How does an antibody hold a small helical surface where charged and oily side chains lie close together? It has to cover the hydrocarbon without leaving a buried charge short of a partner. That is the problem posed by our target, an integration host factor-like helix-two turn-helix domain-containing protein from Actinomycetes.

Target sequence: MALPVLTPEQRAEALEKAGVARKARGELLAAVKAGELTVSDVLAKAETDEVAKKTKVSALVKALPGVGPVKAAQILEELSIAETRRIGGLGTNQRHALLGIIA

Starting antibody Fv: VH: EVQLVQSGAEVKKPGASVKVSCKASGYTFTDYGYHWVRQAPGQGLEWIGGIVPRFDLAFYRRKFQGRVTMTADTSTSTVYMELSSLRSEDTAVYYCARSDLSSPYALDYWGQGTLVTVSS VL: DVQVTQSPSSLSASVGDRVTITCRSSQSVSLSDGLNFLSWYLHKPGKAPQLLIYEGSNRASGVPDRFSGSGSGTDFTLTISSLQPEDFATYYCQQNLGYRTTFGQGTKVEIK

Backbone model:
């Protein structure tokens, strides 16, 4: 039941990977906020890109221009998307509904 | 019956602004997104941007960023597009069109168009 | 940005002819679940554009059966199976992969 004990080298590698992933997600969301990537672009990236796949839908929606936490929560509630849902876990109907926000 | 009725033709000088309206009727206004598309003389159709009134969201093509503002008034079921710092190449017919928020891939109804002429 | 190019730019045809217009995008406009971000419109001078086909192949409400759309990925086709006098117009394809939506340059169809 216990998780494997990591060596110092294994722990350092895991922390580096986590940092790379966090930076990549930040760059992804910054591109959305700047209008350089659309919701459609991110959904397409998420078909092969693990960073996009594992990004929360709430974070994607909050990256849209003019969308703060309250508006993002409203959008997710209206679309029946859980706050914890990741992009890779969206069903077809939820993807279509999310795309309806941006044409 | 579904209608999108736009404001009348405008003549503007370079550097001015124009605000075009598009009044929706015959359906639930907030179930749709609204888009502005223009056609300059001898040119094809060009998408400018869109707005989602339900969530007060607007999105613009990069080349218009900073010169265009799209707004909506849900109490009158009307969307607006304001284009500033007008140039002669902004002379065009401007159309509003709607897209279904549940299936947003097509512009299924269009307004009649508004001619905006920019001349010195 | 995704660019779309139509072919041909113009054509002349007789009533009753089969007409084919192609649209090629610079990158795929399809998702793996089969969703196609591609629409077709008809536009006559002095009138608003009219939606013909959405999602690559779905005929819009009220559009006659002679209009059909096909294709996926980067290559799409609009077919008019038997051209009618009222089909004289300019036809546009549109990709709507996000806010970077773009229209093709148009195909003018002239009836002899």
């Amino acid at each position: 039941m216990a998780l494997p004990v990591l060596t110092p080298e294994q722990r350092a590698e895991a922390l580096e990977k986590a940092g790379v992933a966090r930076k990549a997600r930040g760059e992804l969301l910054a591109a959305v906020k700047a209008g350089e990537l659309t919701v459609s672009d991110v959904l397409a990236k998420a078909e092969t890109d693990e960073v996009a796949k594992k990004t929360k839908v709430s974070a994607l929606v909050k990256a849209l221009p003019g969308v703060g936490p309250v508006k993002a929560a409203q959008i997710l509630e209206e679309l029946s998307i859980a706050e914890t849902r990741r992009i890779g876990g969206l069903g077809t109907n939820q993807r279509h509904a999310l795309l309806g926000i941006i044409a | 019956e579904v209608q999108l009725v736009q404001s009348g033709a405008e003549v503007k000088k370079p550097g001015a602004s124009v605000k075009v309206s598009c009044k929706a009727s015959g359906y639930t206004f907030t179930d749709y997104g609204y888009h502005w598309v223009r056609q300059a003389p001898g040119q094809g159709l060009e998408w400018i941007g869109g707005i989602v009134p339900r969530f007060d969201l607007a999105f613009y093509r990069r080349k218009f960023q900073g010169r265009v503002t799209m707004t909506a008034d849900t109490s009158t079921s009307t969307v607006y597009m304001e284009l500033s710092s007008l140039r002669s190449e902004d002379t065009a017919v401007y159309y509003c069109a709607r897209s279904d928020l549940s299936s947003p891939y097509a512009l299924d109804y269009w307004g009649q168009g508004t001619l905006v002429t920019v001349s010195s | 940005d995704v660019q779309v190019t139509q072919s041909p730019s113009s054509l002349s045809a007789s009533v009753g002819d089969r007409v084919t217009i192609t649209c090629r995008s610079s990158q795929s406009v399809s998702l793996s679940d089969g969703l196609n971000f591609l629409s077709w419109y008809l536009h006559k001078p002095g009138k608003a554009p009219q939606l013909l086909i959405y999602e690559g192949s779905n005929r819009a409400s009220g559009v006659p059966d002679r209009f059909s759309g096909s294709g996926s990925g980067t290559d799409f086709t609009l077919t008019i199976s038997s051209l009618q006098p009222e089909d004289f117009a300019t036809y546009y394809c549109q990709q709507n992969l996000g806010y970077r939506t773009t229209f093709g340059q148009g195909t003018k169809v002239e009836i002899k």

All structures and binding outcomes here are computed estimates, and none has been measured. Binder residues are marked HC for heavy chain or LC for light chain, and unmarked residues belong to the target. Numbering is sequential along each chain. Each design is compared with the working design, the best so far, which at first is the starting antibody.

Q: What is the predicted outcome of changing HC arginine 54 to asparagine?

A: A large reduction in binding. The arginine forms a salt bridge with the target's Glu78, which a short, neutral asparagine cannot reproduce. That loss is the likely cause, though the new complex cannot be modelled reliably.

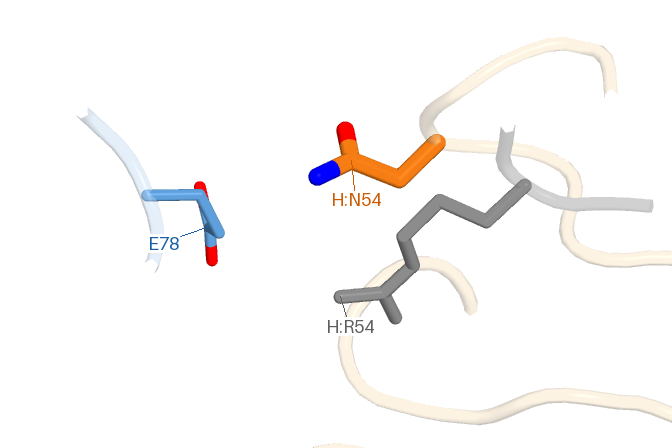
HC arginine 54 to asparagine is shown near Glu78, with the old side chain gray, the new one orange and target residues blue. Each close-up shows one of several predicted models, with close polar atoms joined by dashes; the text follows the consensus of the predictions, so the two can differ.

Q: Should we expect better or worse binding from LC serine 32 to tyrosine with LC aspartate 33 to threonine?

A: Far worse, by prediction. LC Ser32 has a backbone hydrogen bond with Glu47, and LC Asp33 a salt bridge with Arg95. No dependable arrangement emerges afterward, and either the added bulk or the missing charge could be responsible.

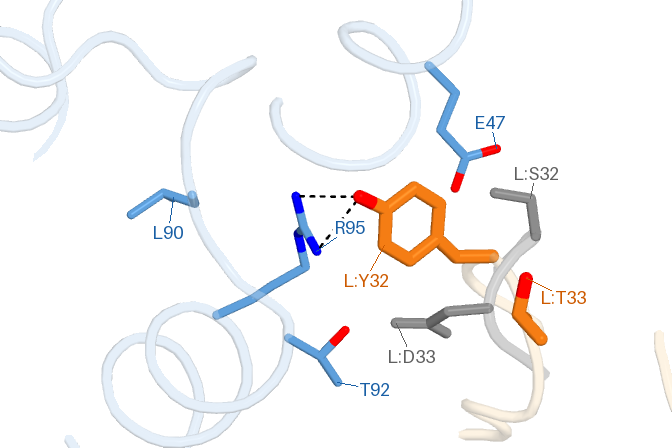
LC serine 32 to tyrosine and LC aspartate 33 to threonine appear with Glu47 and Arg95.

Q: Does HC serine 103 to arginine with LC tyrosine 99 to tryptophan disrupt association?

A: No, predicted association improves, and this becomes the working design. LC Tyr99 rests against Thr38, whereas the tryptophan lies against the terminal Ala103. HC position 103 makes no consistent contact before or after, but we cannot divide the credit between the replacements.

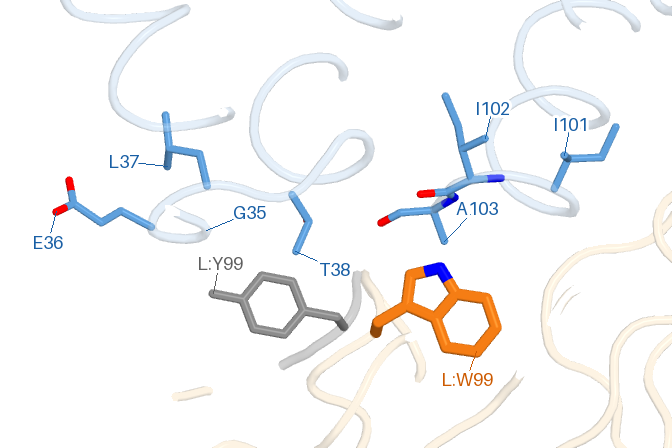
LC tyrosine 99 to tryptophan is shown with Thr38, Ile102 and Ala103.

Q: Does HC leucine 101 to arginine with LC leucine 97 to methionine improve binding?

A: No, it is computed to be roughly neutral, and neither is kept. The methionine meets Ser40 as leucine does, while the arginine gives up Ile101 and only grazes Gly100. Elsewhere, new packing against Ile102 and Val67 may offset losses at Gln74 and Ala103.

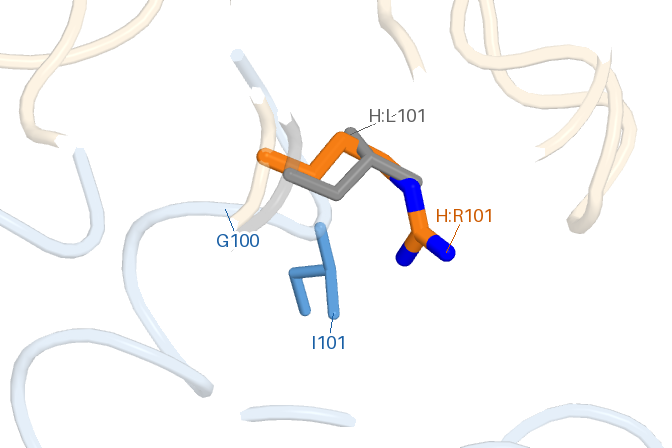
HC leucine 101 to arginine is shown beside Gly100 and Ile101.

Q: Is LC leucine 31 to asparagine with LC aspartate 33 to glutamate predicted to strengthen binding?

A: No, predicted binding is much weaker. LC Leu31 lies against Ala44 and Glu47, while LC Asp33 pairs with Arg95 and hydrogen-bonds to His96. The variant has no trustworthy structure. Since the charge is preserved, we may suspect the lost hydrocarbon or the longer acid.

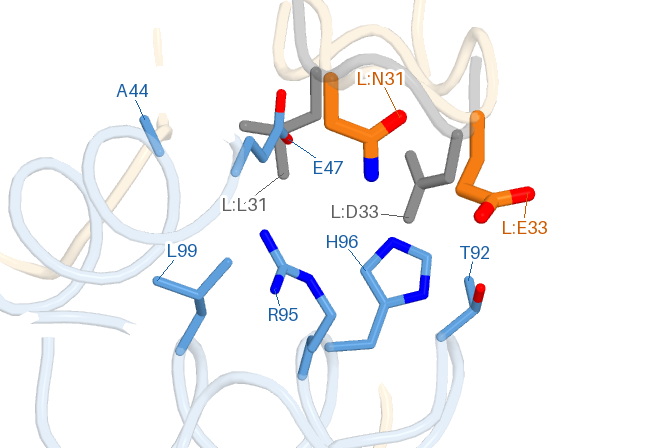
LC leucine 31 to asparagine and LC aspartate 33 to glutamate appear with Ala44, Glu47, Arg95 and His96.

Q: Does binding survive HC leucine 101 to tyrosine with LC arginine 100 to lysine intact?

A: No, it is predicted to weaken sharply. In the working design, HC Leu101 touches Ile101, and LC Arg100 engages both Asp41 and the Gly35 backbone. The variant cannot be placed with confidence. The ring may fit poorly, or lysine may fail to match arginine's spread of hydrogen bond donors.

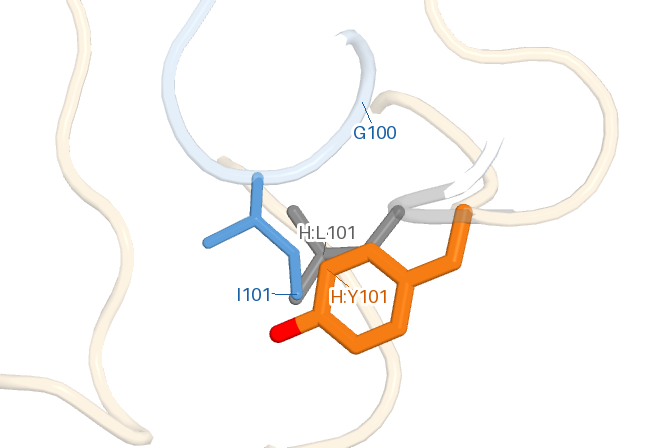
HC leucine 101 to tyrosine is shown beside Gly100 and Ile101.

Q: What is the outcome of LC leucine 97 to lysine?

A: An improvement in predicted binding, which we carry forward. Leucine simply leans on Ser40, but lysine forms a salt bridge with Asp41 and backbone hydrogen bonds with Thr38 and Ser40. This polar, acidic patch seems to suit a flexible cation. Nearby, HC Pro104 gains His96 and LC Phe37 gains Ser40, while HC Tyr105 leaves Leu99.

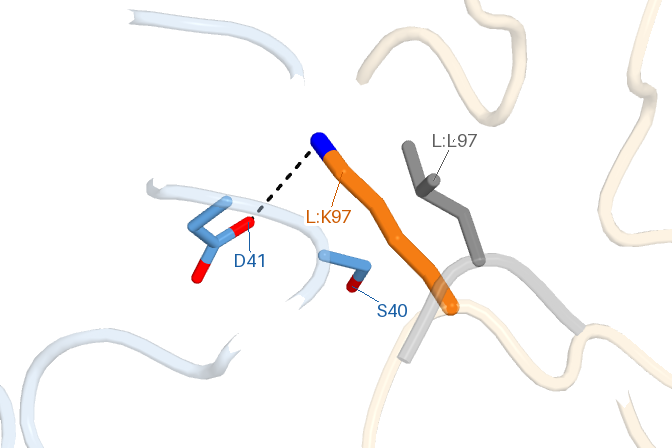
LC leucine 97 to lysine is shown with Ser40 and Asp41.

Q: Should we expect better or worse binding from HC leucine 101 to lysine?

A: Worse; computed binding drops. Lysine still reaches Ile101, but probably pays for bringing a charge to a nonpolar neighbor. HC Pro104 also loses His96, and LC Lys97 loses its hydrogen bond with Ser40.

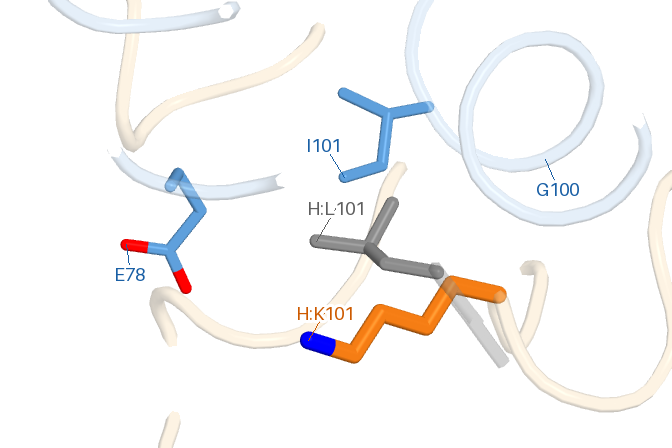
HC leucine 101 to lysine is shown with Glu78, Gly100 and Ile101.

Q: Does HC leucine 101 to phenylalanine disrupt association?

A: Yes, modelled association weakens. The ring keeps Ile101 and adds Gly100, yet HC Pro104 comes away from His96. Being hydrophobic is apparently not enough, perhaps because a rigid ring shifts the rest of the loop.

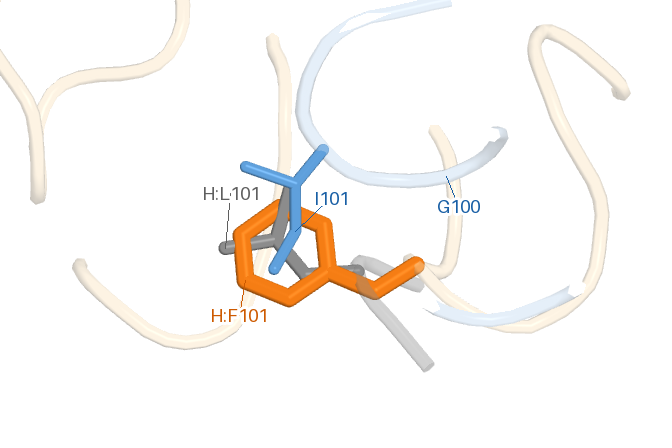
HC leucine 101 to phenylalanine is shown beside Gly100 and Ile101.

Q: Does HC leucine 101 to tyrosine with LC glycine 98 to isoleucine improve binding?

A: No, it makes predicted binding far worse. Tyrosine covers Gly100 as well as Ile101, and isoleucine meets Leu99 where glycine only brushes Thr38, Ser40 and Ala103. These added contacts do not explain the decline, though replacing a glycine can strain a loop.

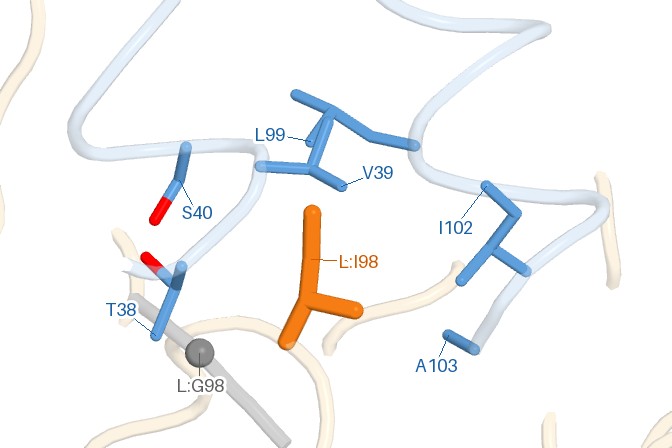
LC glycine 98 to isoleucine is shown among Thr38, Ser40, Leu99 and Ala103.

Q: Is HC leucine 101 to serine with LC serine 32 to alanine predicted to strengthen binding?

A: No, the prediction is weaker binding. The small HC Ser101 no longer reaches Ile101. LC Ala32 keeps the backbone hydrogen bond with Glu47 but lacks the hydroxyl for the side-chain bond. Either loss could matter.

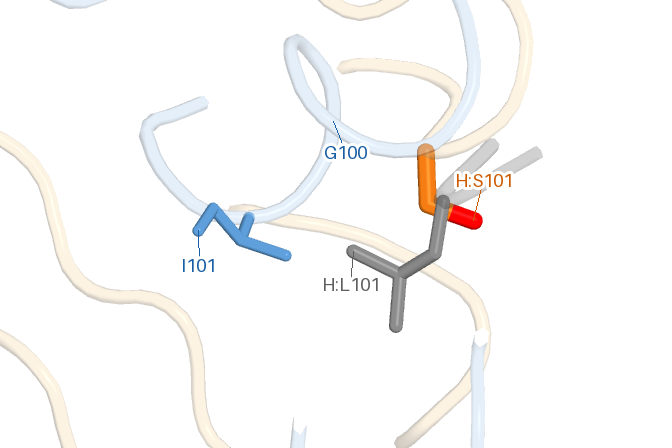
HC leucine 101 to serine is shown beside Gly100 and Ile101.

Q: Does binding survive LC arginine 100 to glutamate intact?

A: Yes, predicted binding is about the same, and the working design keeps arginine. Glutamate drops the hydrogen bond to the Gly35 backbone and finds no lasting partner. The charge reversal may be tolerated because Asp41 now pairs with LC Lys97 instead.

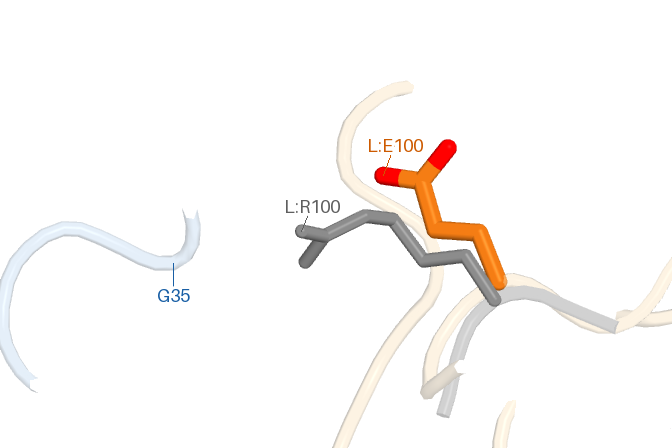
LC arginine 100 to glutamate is shown near Gly35.

Q: What is the outcome of HC arginine 103 to serine with LC tryptophan 99 to phenylalanine?

A: A large reduction in predicted binding. The tryptophan has packing and hydrogen bonds with Ile102 and Ala103, whereas phenylalanine retains only the packing against Ala103. Serine loses the arginine's glancing contacts with His96, Ala97 and Gly100. Both replacements may contribute.

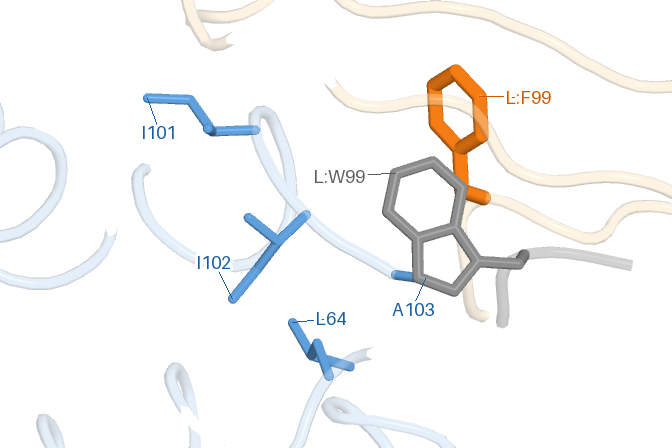
LC tryptophan 99 to phenylalanine is shown with Ile102 and Ala103.

Q: Should we expect better or worse binding from HC serine 102 to phenylalanine with HC arginine 103 to serine?

A: Worse, by prediction. HC Ser102 only skims His96 and Ala97, while the new ring settles against Ile101. HC Ser103 just grazes Gly100, and HC Pro104 loses Leu99, although HC Tyr105 gains contacts. A shifted loop or the missing arginine could account for the drop.

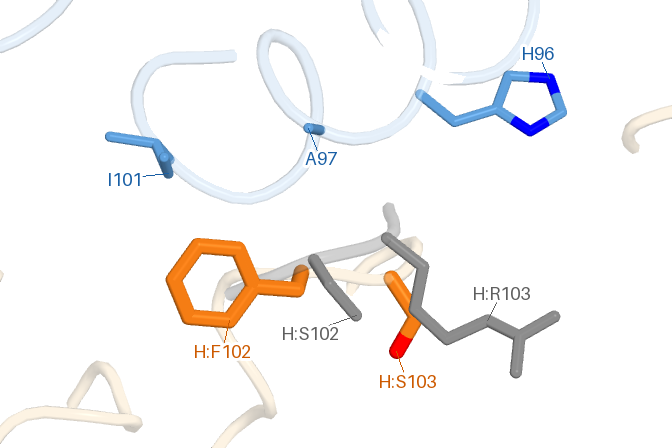
HC serine 102 to phenylalanine and HC arginine 103 to serine appear with His96, Ala97 and Ile101.

Q: Does HC serine 102 to isoleucine disrupt association?

A: Yes, modelled association suffers badly. Like serine, isoleucine hardly reaches the target, but HC Pro104 trades His96 and Leu99 for Gly100. A bulky residue here seems to act indirectly, through the shape of the loop.

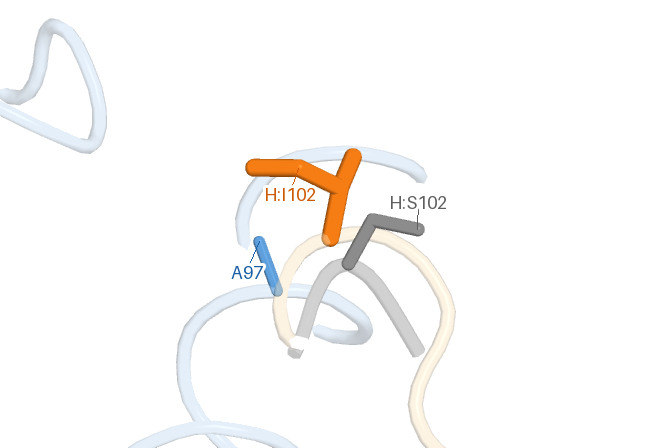
HC serine 102 to isoleucine is shown near Ala97.

Q: Does LC valine 29 to leucine with LC tryptophan 99 to threonine improve binding?

A: Yes, predicted binding improves, and both are kept. Threonine gives up the tryptophan's packing and its bond to Ile102 but preserves the backbone-to-backbone hydrogen bond with Ala103. LC position 29 has no regular contact in either form. The contacts leave the gain unexplained, but a large ring is evidently dispensable in this combination.

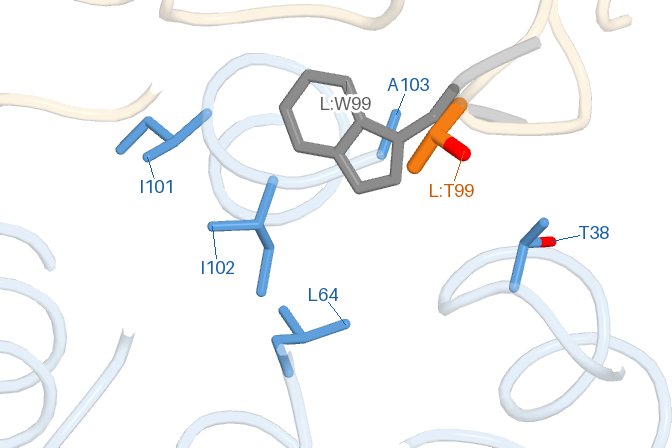
LC tryptophan 99 to threonine is shown with Thr38, Ile102 and Ala103.

This last design is the best overall, predicted to bind far better than the start and modelled with a confident interface. It carries HC serine 103 to arginine, LC valine 29 to leucine, LC leucine 97 to lysine and LC tyrosine 99 to threonine.

Final sequence: VH: EVQLVQSGAEVKKPGASVKVSCKASGYTFTDYGYHWVRQAPGQGLEWIGGIVPRFDLAFYRRKFQGRVTMTADTSTSTVYMELSSLRSEDTAVYYCARSDLSRPYALDYWGQGTLVTVSS VL: DVQVTQSPSSLSASVGDRVTITCRSSQSLSLSDGLNFLSWYLHKPGKAPQLLIYEGSNRASGVPDRFSGSGSGTDFTLTISSLQPEDFATYYCQQNKGTRTTFGQGTKVEIK

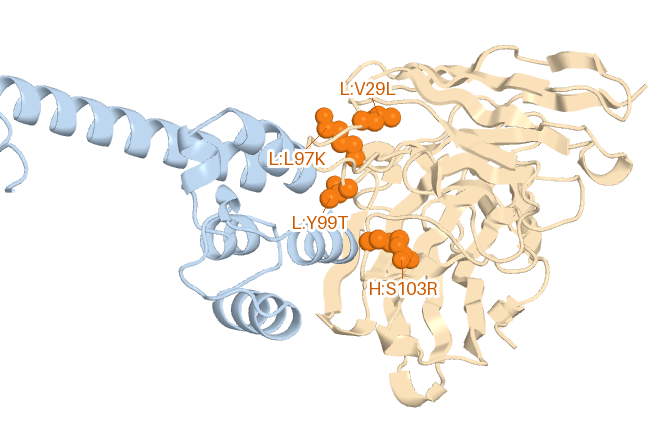
The final complex shows the target in pale blue and the binder in pale orange, with side chains that differ from the start as orange spheres.

So what does this target want? The predictions favor matched charges: HC Arg54 for Glu78, LC Lys97 for Asp41 and, on evidence from paired replacements only, LC Asp33 for Arg95, with LC Leu31 and LC Ser32 against Glu47. The charge of LC Arg100 seems to matter little once Asp41 has another partner.

For packing, they favor leucine at HC 101 against Ile101, and HC Pro104 seated on His96 and Leu99. HC Phe55, HC Phe59 and LC Phe37 add aromatic contacts, though none is tested by replacement. At LC 99, threonine or tryptophan can supply the backbone bond to Ala103, and every improved design carries HC Arg103, although its effect is never isolated.

The predictions argue against rings or lysine at HC 101, bulk in place of HC Ser102 and, less certainly, a branched residue in place of LC Gly98. An extra contact appears to be worth little when it unseats the rest of the loop.